# Designing a minibinder against a DUF5655 protein

The target is a DUF5655 domain-containing protein from Bacteroidota, and the sequence used may be only one domain of it.

Target sequence: MSHDLNSGIHSHIAGLEKKTGQPISYWVDMVRSWNEPKHMANVQRLKEEFGIGHGHANMVVHLTKENTSLHMDESQVEDSVFKGKEHWKSLHERIVTALQTTGLDFELNGKKKYYSIRTTKQVGCLVPATKGRFEVWINVKGQEPTGNLQLMKAGSMCSHAIHLTEEDADISEVLLWLERAIQRTL

Starting binder, 69 residues: SELDDSEEIERNYRLLRRFAEEAGVPFPDDYDYSGEIADYMLDIIAEMREEGYSEEEIREFYEYMLSLQ

Backbone model:
Amino acid sequence: MSHDLNSGIHSHIAGLEKKTGQPISYWVDMVRSWNEPKHMANVQRLKEEFGIGHGHANMVVHLTKENTSLHMDESQVEDSVFKGKEHWKSLHERIVTALQTTGLDFELNGKKKYYSIRTTKQVGCLVPATKGRFEVWINVKGQEPTGNLQLMKAGSMCSHAIHLTEEDADISEVLLWLERAIQRTL
Amino acid sequence: SELDDSEEIERNYRLLRRFAEEAGVPFPDDYDYSGEIADYMLDIIAEMREEGYSEEEIREFYEYMLSLQ
């Protein structure tokens, strides 16, 4: 299910519209007409000239950016993640299909350039890269590096990674560690 | 030469994580660290620091922007 959390921004838009009596487009168009590149200068002007609250002003200036949509359907997500990297699609599908075949309970959440694997929390990521790698990030904190499972830098999103360099790579090691990561959180 | 997508995601993650830890604010693991909004937040935080905004003002911006997800 690709439904996400845009409900928060809609609630803030509704609050602004009710409080000011003006639609969101009125404020966005006004800020755009100022041709001011500095985010905070626009925010301060909204606050000073129109009495817009700090949070609402930040939201309006944020919305002047045409690329602020945070929601995509499943087809749009796949197109986004694999743009310029379509050769990785088959490897990605092999991994996902194999994980689904395990019967383990997890979600696969698409982002702009990667997929997050989640249970109650993020357990791994599927990260097609542009420099001849498909990276599988895996949260198995405390596991000693073994085989192709290597430590990521301290402070990384996940604890370990396996880097794949071939579209037809063997995925048995990836599956082993992703299954263990999932099982640790169930 | 340009960062690979994996390197860019990790860079954005580490920068925002460092900020959140220094500011004592929550840091979500389900945020899209590959999206233009992550880049946009980092650019604005850098702008705010350059222009002399307080760390408290920057924290309020960060928390508000996360609430919009």

The site has two parts. The binder's first helix and following loop lie against target strands and loops that carry Tyr114, Trp137 and the basic Lys111, Lys112, Lys113 and Arg118. Its second and third helices meet a helical target surface around His39, Met59 and His62. Every structure described here, and every gain, loss or tie, is a computational estimate rather than a measurement.

A script picks the mutations, all in the binder. Each candidate is built on and compared with the working design, the best so far.

## Candidate 1

With glycine in place of Glu2, glutamine in place of Asp4 and isoleucine in place of Glu10, the binder ranks worse. Gln4 reduces a salt bridge with target Arg133 to a hydrogen bond. Ile10 still touches target Trp137 but cannot make the glutamate's hydrogen bonds to Ser156 and the Met157 backbone. Either loss could matter, while position 2 has no steady contact in either form.

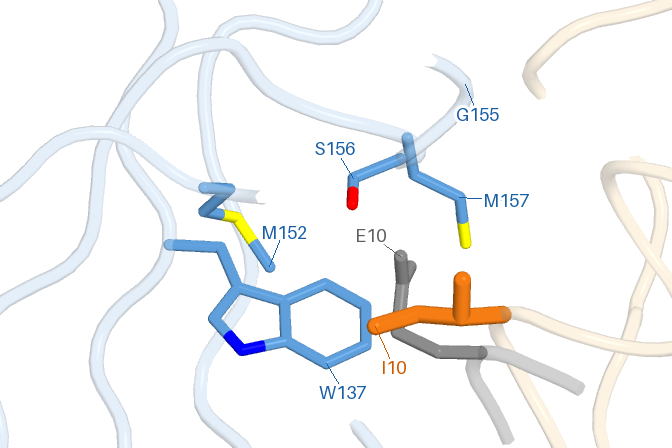
Isoleucine in place of Glu10 near target Trp137, Ser156 and Met157, with the old side chain gray, the new one orange and target residues blue. The close-ups each come from a single predicted structure, whose polar contacts are dashed; some don't hold up in repeat predictions, and the text doesn't count them.

## Candidate 2

Tyrosine in place of Asp4, aspartate in place of Glu10, and phenylalanine in place of both Tyr13 and Arg14 rank worse. The shorter Asp10 holds target Ser156 but no longer reaches Trp137 or Met152. Phe13 packs as before, and Phe14 removes a positive charge beside target Lys153. The pose shifts, however, and salt bridges to target Arg133, Lys113 and Arg118 break, probably outweighing that relief.

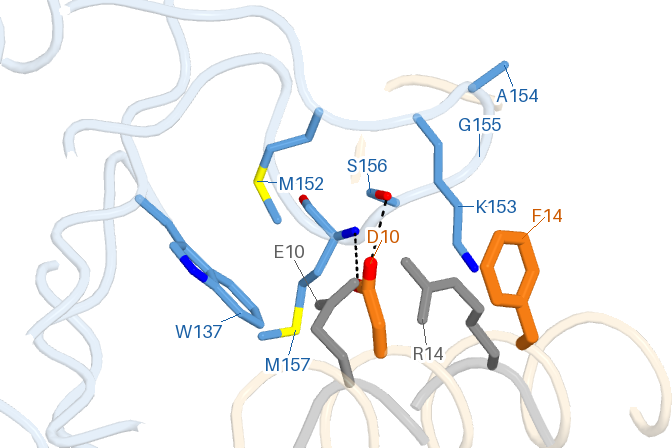
Aspartate in place of Glu10 and phenylalanine in place of Arg14, with target Trp137, Met152, Lys153 and Ser156.

## Candidate 3

Valine in place of Leu3, leucine in place of Met48 and arginine in place of Leu68 leave the rank about level. In a shifted pose, Arg68 swaps packing on target Ile9, His12 and Met59 for a salt bridge to Glu66, possibly an even trade. Val3 only grazes the target, as does Leu48, which loses target Met40.

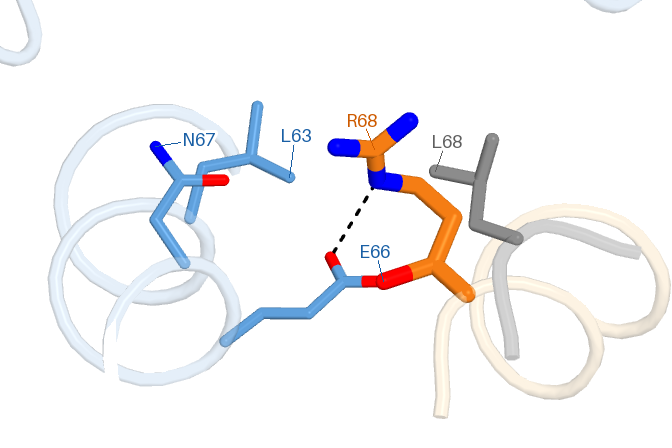
Arginine in place of Leu68 near target Glu66, with the old binder overlaid on the new pose.

## Candidate 4

This candidate has methionine in place of Ile9, aspartate in place of Tyr31 and phenylalanine in place of Gln69, and it ranks worse. Met9 adds target Val127 to its packing on Tyr114 and Trp137. But the binder moves, position 31 loses its backbone hydrogen bond to target Tyr114, and binder Asp5 and Glu8 lose their bridges to target Lys113. Phe69's new contact with target Leu5 apparently cannot compensate.

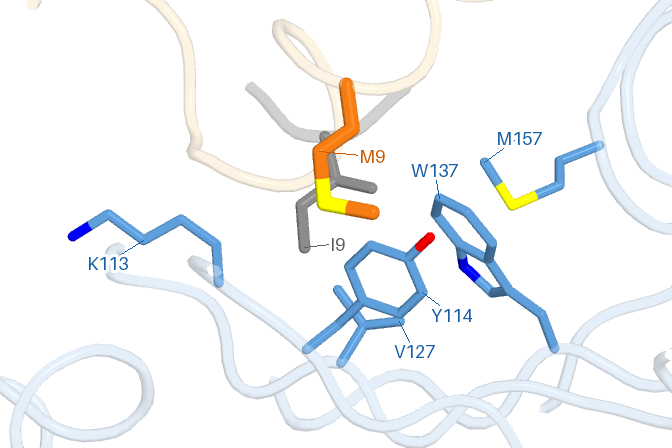
Methionine in place of Ile9, with target Tyr114, Val127 and Trp137.

## Candidate 5

Threonine in place of Glu10, asparagine in place of Asp30, glutamate in place of Tyr40 and histidine in place of Met65 make little difference to the rank. Thr10 gives up most of the glutamate's contacts, and Glu40 leaves target His39 and His62. New polar links may balance this: Asn30 to target Asn109, Glu40 to target Lys65, and His65 to target His62.

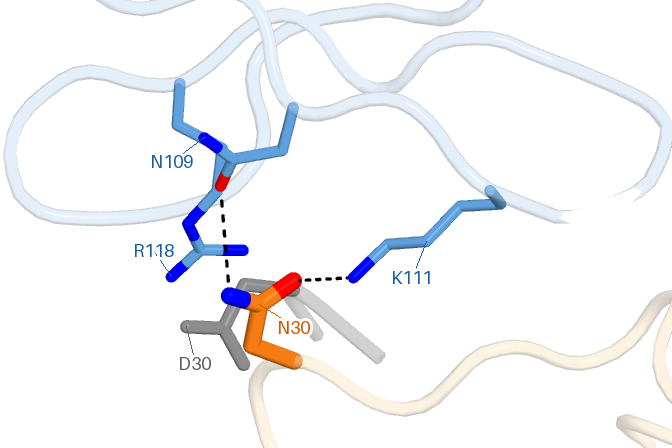
Asparagine in place of Asp30, with target Asn109, Lys111 and Arg118.

## Candidate 6

The rank holds about steady with phenylalanine in place of Tyr13, glutamate in place of Tyr33 and aspartate in place of Glu47. Phe13 keeps its packing. As the pose shifts, Glu33 and Asp47 leave their old partners and pair with target Lys111 and Lys112, respectively. These bridges may make up for those lost at target Lys113 and Arg118.

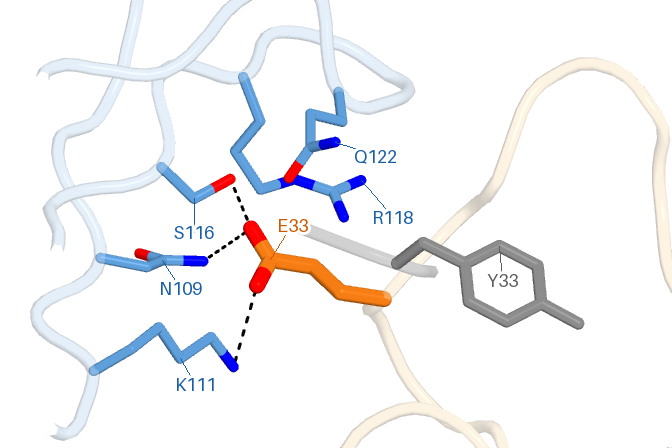
Glutamate in place of Tyr33 near target Lys111 and Ser116, with the old binder overlaid on the new pose.

## Candidate 7

Phenylalanine in place of Glu7, glutamate in place of Tyr13, aspartate in place of Ser34 and valine in place of Ile37 rank far worse. Ser34 had hydrogen-bonded to the backbone of target Lys112 and Lys113, whereas Asp34 pairs with Lys111 and Arg118 in a displaced pose. Glu13 loses target Ser156, Val37 leaves target His62, and Phe7 finds no steady partner. New salt bridges do not seem to replace the original fit.

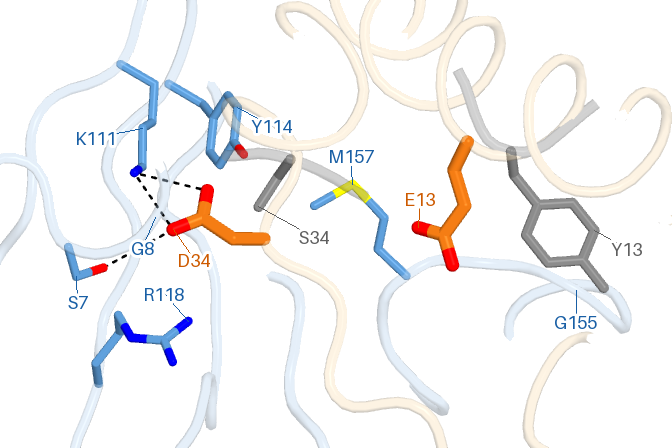
Aspartate in place of Ser34 and glutamate in place of Tyr13 near target Lys111, Arg118 and Met157, with the old binder overlaid on the new pose.

## Candidate 8

Given isoleucine in place of Asp4, methionine in place of Ser6, glutamine in place of Ser67 and valine in place of Gln69, the binder ranks far worse. It cannot be placed reliably, so its contacts are unknown. The first two mutations remove polar partners of target Arg133 and Glu135, and methionine may be too large for position 6.

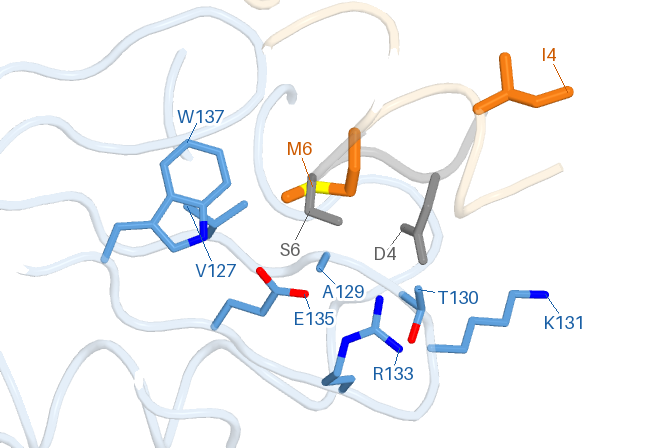
Methionine in place of Ser6 and isoleucine in place of Asp4, with target Arg133 and Glu135.

## Candidate 9

Arginine in place of Glu10, glutamine in place of Ile44 and alanine in place of Ser67 produce a near tie. Despite reversing the charge, Arg10 still lies along target Trp137 and Met152, and it gains a bridge to Glu135. Position 10 therefore appears not to require an acid. Gln44 trades target His39 for a hydrogen bond to His54, and Ala67 rests on target Gly8.

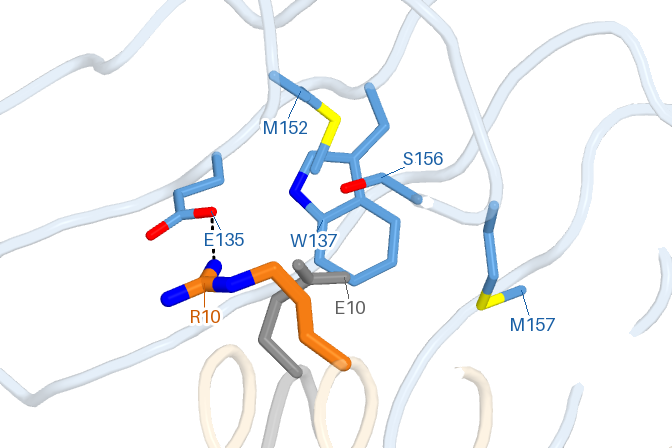
Arginine in place of Glu10, with target Glu135, Trp137 and Met152.

## Candidate 10

A binder with methionine in place of Ile9, leucine in place of Ile37 and valine in place of Leu68 ranks worse. Met9 again touches more of the target, while binder Tyr33 loses its backbone bond to target Tyr114. Leu37 loses target Leu70, and the shorter Val68 loses target His12 and Met59. Thinner helical packing and a disturbed loop are both plausible causes.

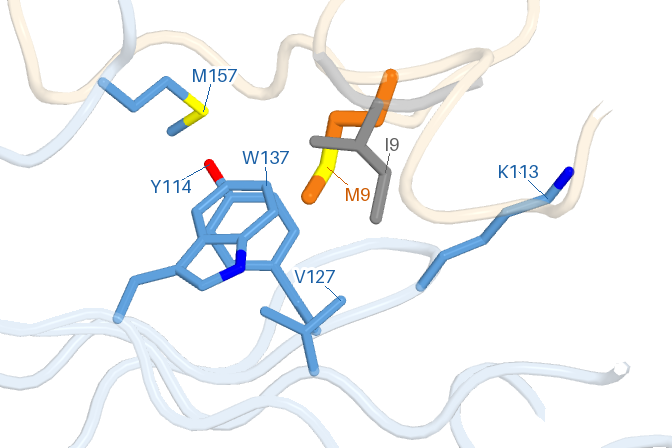
Methionine in place of Ile9, with target Tyr114, Val127, Trp137 and Met157.

## Candidate 11

Glutamate in place of Asp5, isoleucine in place of Ser6, glutamine in place of Tyr13 and arginine in place of Tyr64 rank far worse. No dependable pose emerges. Position 6 again gains bulk, and two aromatic rings that lay against the target disappear, but the effects cannot be separated.

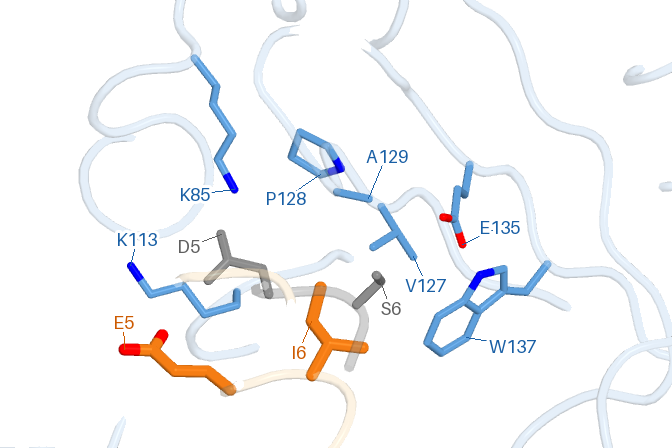
Isoleucine in place of Ser6 and glutamate in place of Asp5, with target Lys85, Lys113 and Glu135.

## Candidate 12

With alanine in place of Ser6, methionine in place of Tyr31, threonine in place of Ile44 and phenylalanine in place of Tyr64, the candidate ranks better. Ala6 exchanges a hydrogen bond to target Glu135 for packing on Ala129, suggesting that small size matters more there than polarity. Met31 preserves the backbone bond to target Tyr114. Thr44 loses target His39, and Phe64 retains only target Met59, so the contacts do not readily explain the gain. All four mutations enter the working design.

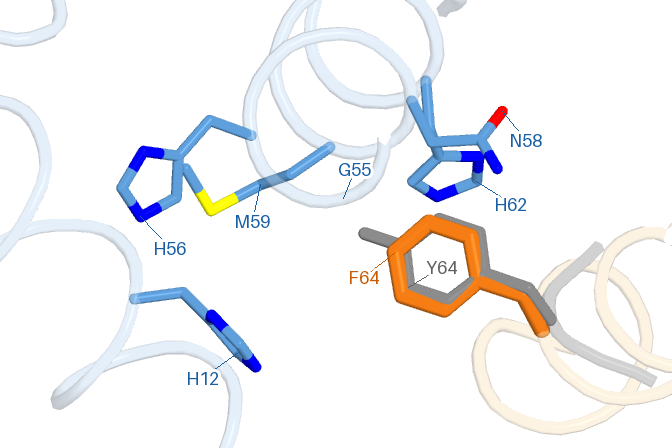
Phenylalanine in place of Tyr64, with target His12, Gly55, Asn58 and Met59.

## Candidate 13

Methionine in place of Ile9, phenylalanine in place of Tyr40, tyrosine in place of Phe61 and tryptophan in place of Phe64 rank worse. Each new residue touches more of the target, with Tyr61 reaching target His39 and Asn58, and Trp64 covering target His12, Gly55 and Asn58. Yet the pose shifts, Phe40 cannot hydrogen-bond to target His39, and binder Tyr33 again loses its backbone bond. The added bulk may unseat the binder.

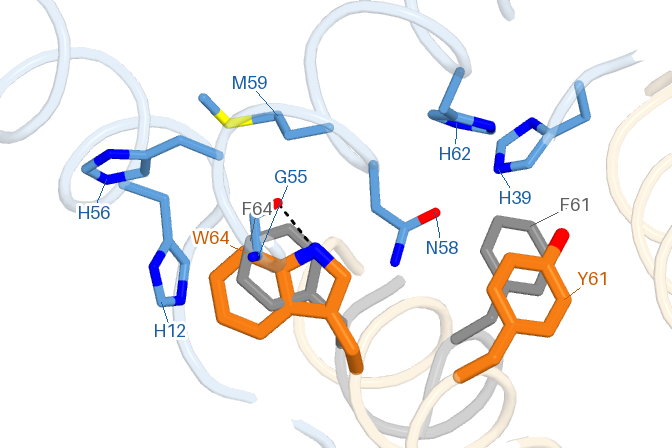
Tryptophan in place of Phe64 and tyrosine in place of Phe61, with target His12, His39, Gly55 and Asn58.

## Candidate 14

The binder ranks far worse with phenylalanine in place of Ile9, tryptophan in place of Asp30, glutamine in place of Glu47 and leucine in place of Tyr53. Its position on the target is unresolved. Positions 47 and 53 had no steady contacts in the working design, so suspicion falls on the large rings: Phe9 beside target Tyr114 and Trp137, and Trp30 beside target Lys111 and Arg118.

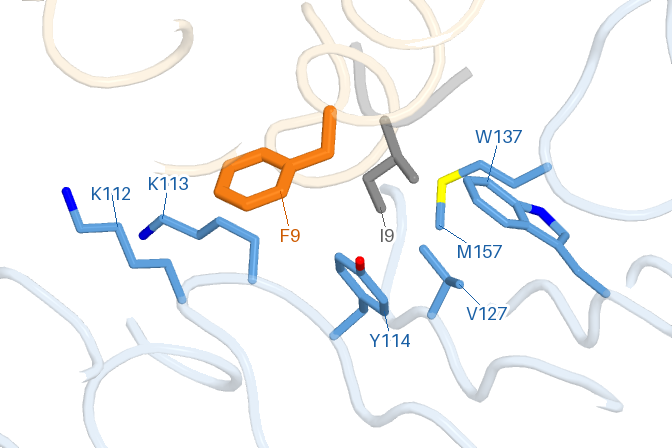
Phenylalanine in place of Ile9, with target Tyr114 and Trp137.

## Candidate 15

Leucine in place of Asp5, valine in place of Ile9 and isoleucine in place of Thr44 rank worse. The smaller Val9 keeps the same partners, and Ile44 regains target His39 in a shifted pose. Leu5 adds nonpolar packing but forfeits salt bridges to target Lys85 and Lys113, a likely cost on this basic surface.

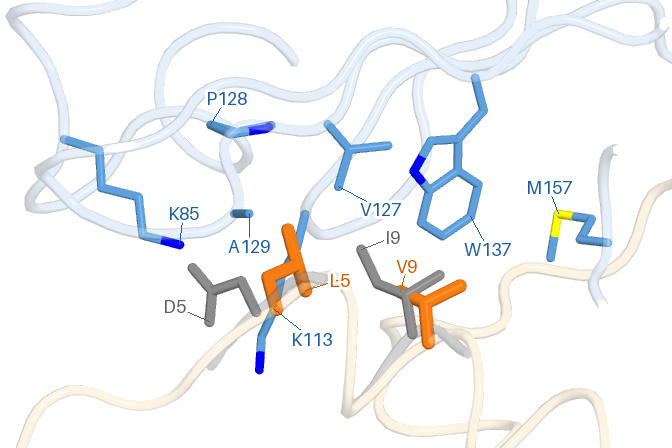
Leucine in place of Asp5 and valine in place of Ile9, with target Lys85, Lys113 and Trp137.

## Candidate 16

Tryptophan in place of Arg14, with phenylalanine in place of Asp32, Tyr40 and Gln69, ranks far worse. Trp14 and Phe69 find no steady partners. Phe32 loses the aspartate's hold on target Lys111 and the Lys112 backbone, while Phe40 moves from target His39 to His62. The whole binder shifts, perhaps because its loop has lost an anchor.

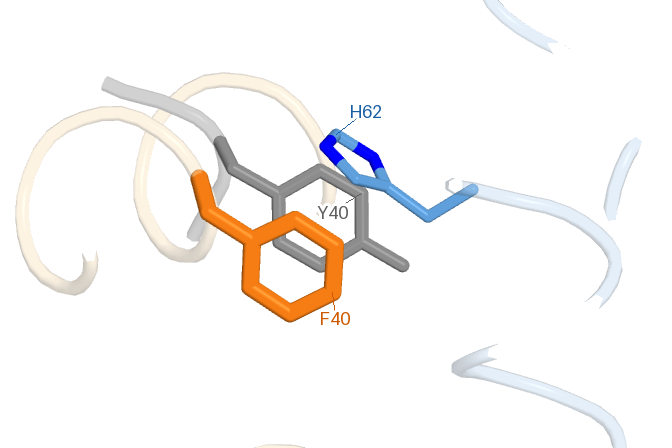
Phenylalanine in place of Tyr40 near target His62, with the old binder overlaid on the new pose.

## Candidate 17

Combining leucine in place of Asp5, histidine in place of Asp32, tryptophan in place of Tyr40 and tyrosine in place of Phe64 ranks far worse. Leu5 again drops both lysine bridges, and the binder's loop detaches from target Lys111, Lys112 and Arg118. In the altered pose, Trp40 spreads over target Ile9, Met59 and His62, while Tyr64 moves from target Met59 to Gly55. Removing two acids from the basic patch probably contributes.

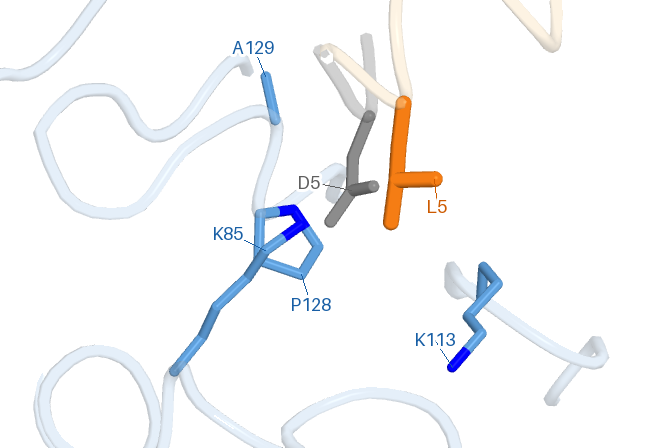
Leucine in place of Asp5, with target Lys85, Lys113 and Ala129.

## Candidate 18

Aspartate in place of Pro28, proline in place of Glu36 and isoleucine in place of Tyr40 rank better. Pro36, early in the second helix where proline is often tolerated, rests on target Glu66 and removes a negative charge near it. Ile40 leaves target His39 to pack on His62 and Lys65. Asp28 has no steady contact, but nearby binder Asp30 gains bridges to target Lys111 and Arg118. Any of these could help, and all three mutations are carried forward.

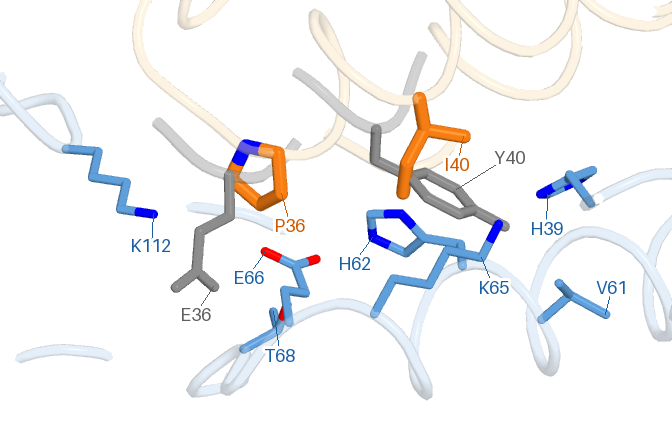
Isoleucine in place of Tyr40 and proline in place of Glu36, with target His39, His62, Lys65 and Glu66.

## The resulting design

Candidate 18, which includes the mutations of candidate 12, is the best overall. It ranks far better than the start, and its interface is predicted with confidence.

Final sequence: SELDDAEEIERNYRLLRRFAEEAGVPFDDDMDYSGPIADIMLDTIAEMREEGYSEEEIREFYEFMLSLQ

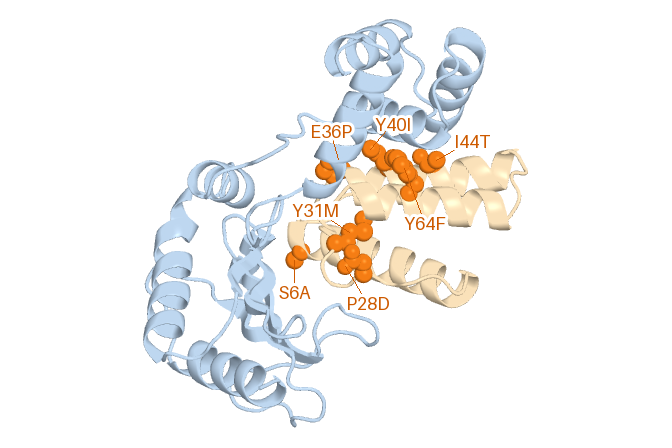
The final complex, with the target pale blue, the binder pale orange and side chains that differ from the start as orange spheres.

## What the target wants

Mutations always come in groups here, so preferences at single positions are inferences.

The predictions favor acids facing the target's basic residues: binder Asp4 at Arg133, Asp5 at Lys85 and Lys113, Glu8 at Lys113, and Asp29 and Asp30 at Arg118. Binder residues 30 to 34 hydrogen-bond along target Lys111 to Tyr114, and Asp32 and Ser34 appear worth keeping.

In the first helix, they favor a small residue at position 6 and isoleucine at 9, against target Tyr114 and Trp137. Every candidate that replaces Ile9 ranks lower. A ring at binder position 13 suits target Ser156 and Met157, while position 10 is more flexible.

On the target's helical surface, they favor moderate nonpolar side chains: binder Ile37, Ile40 and Met65 around His62, Phe64 and Leu68 over His12 and Met59, and Pro36 beside Glu66.

The changes to avoid are bulk at binder positions 6 and 9, replacing the acids at 4, 5 or 32, and crowding the interface with extra or larger rings. Added contacts often accompany a lower rank when the pose or the loop's hydrogen bonds are disturbed.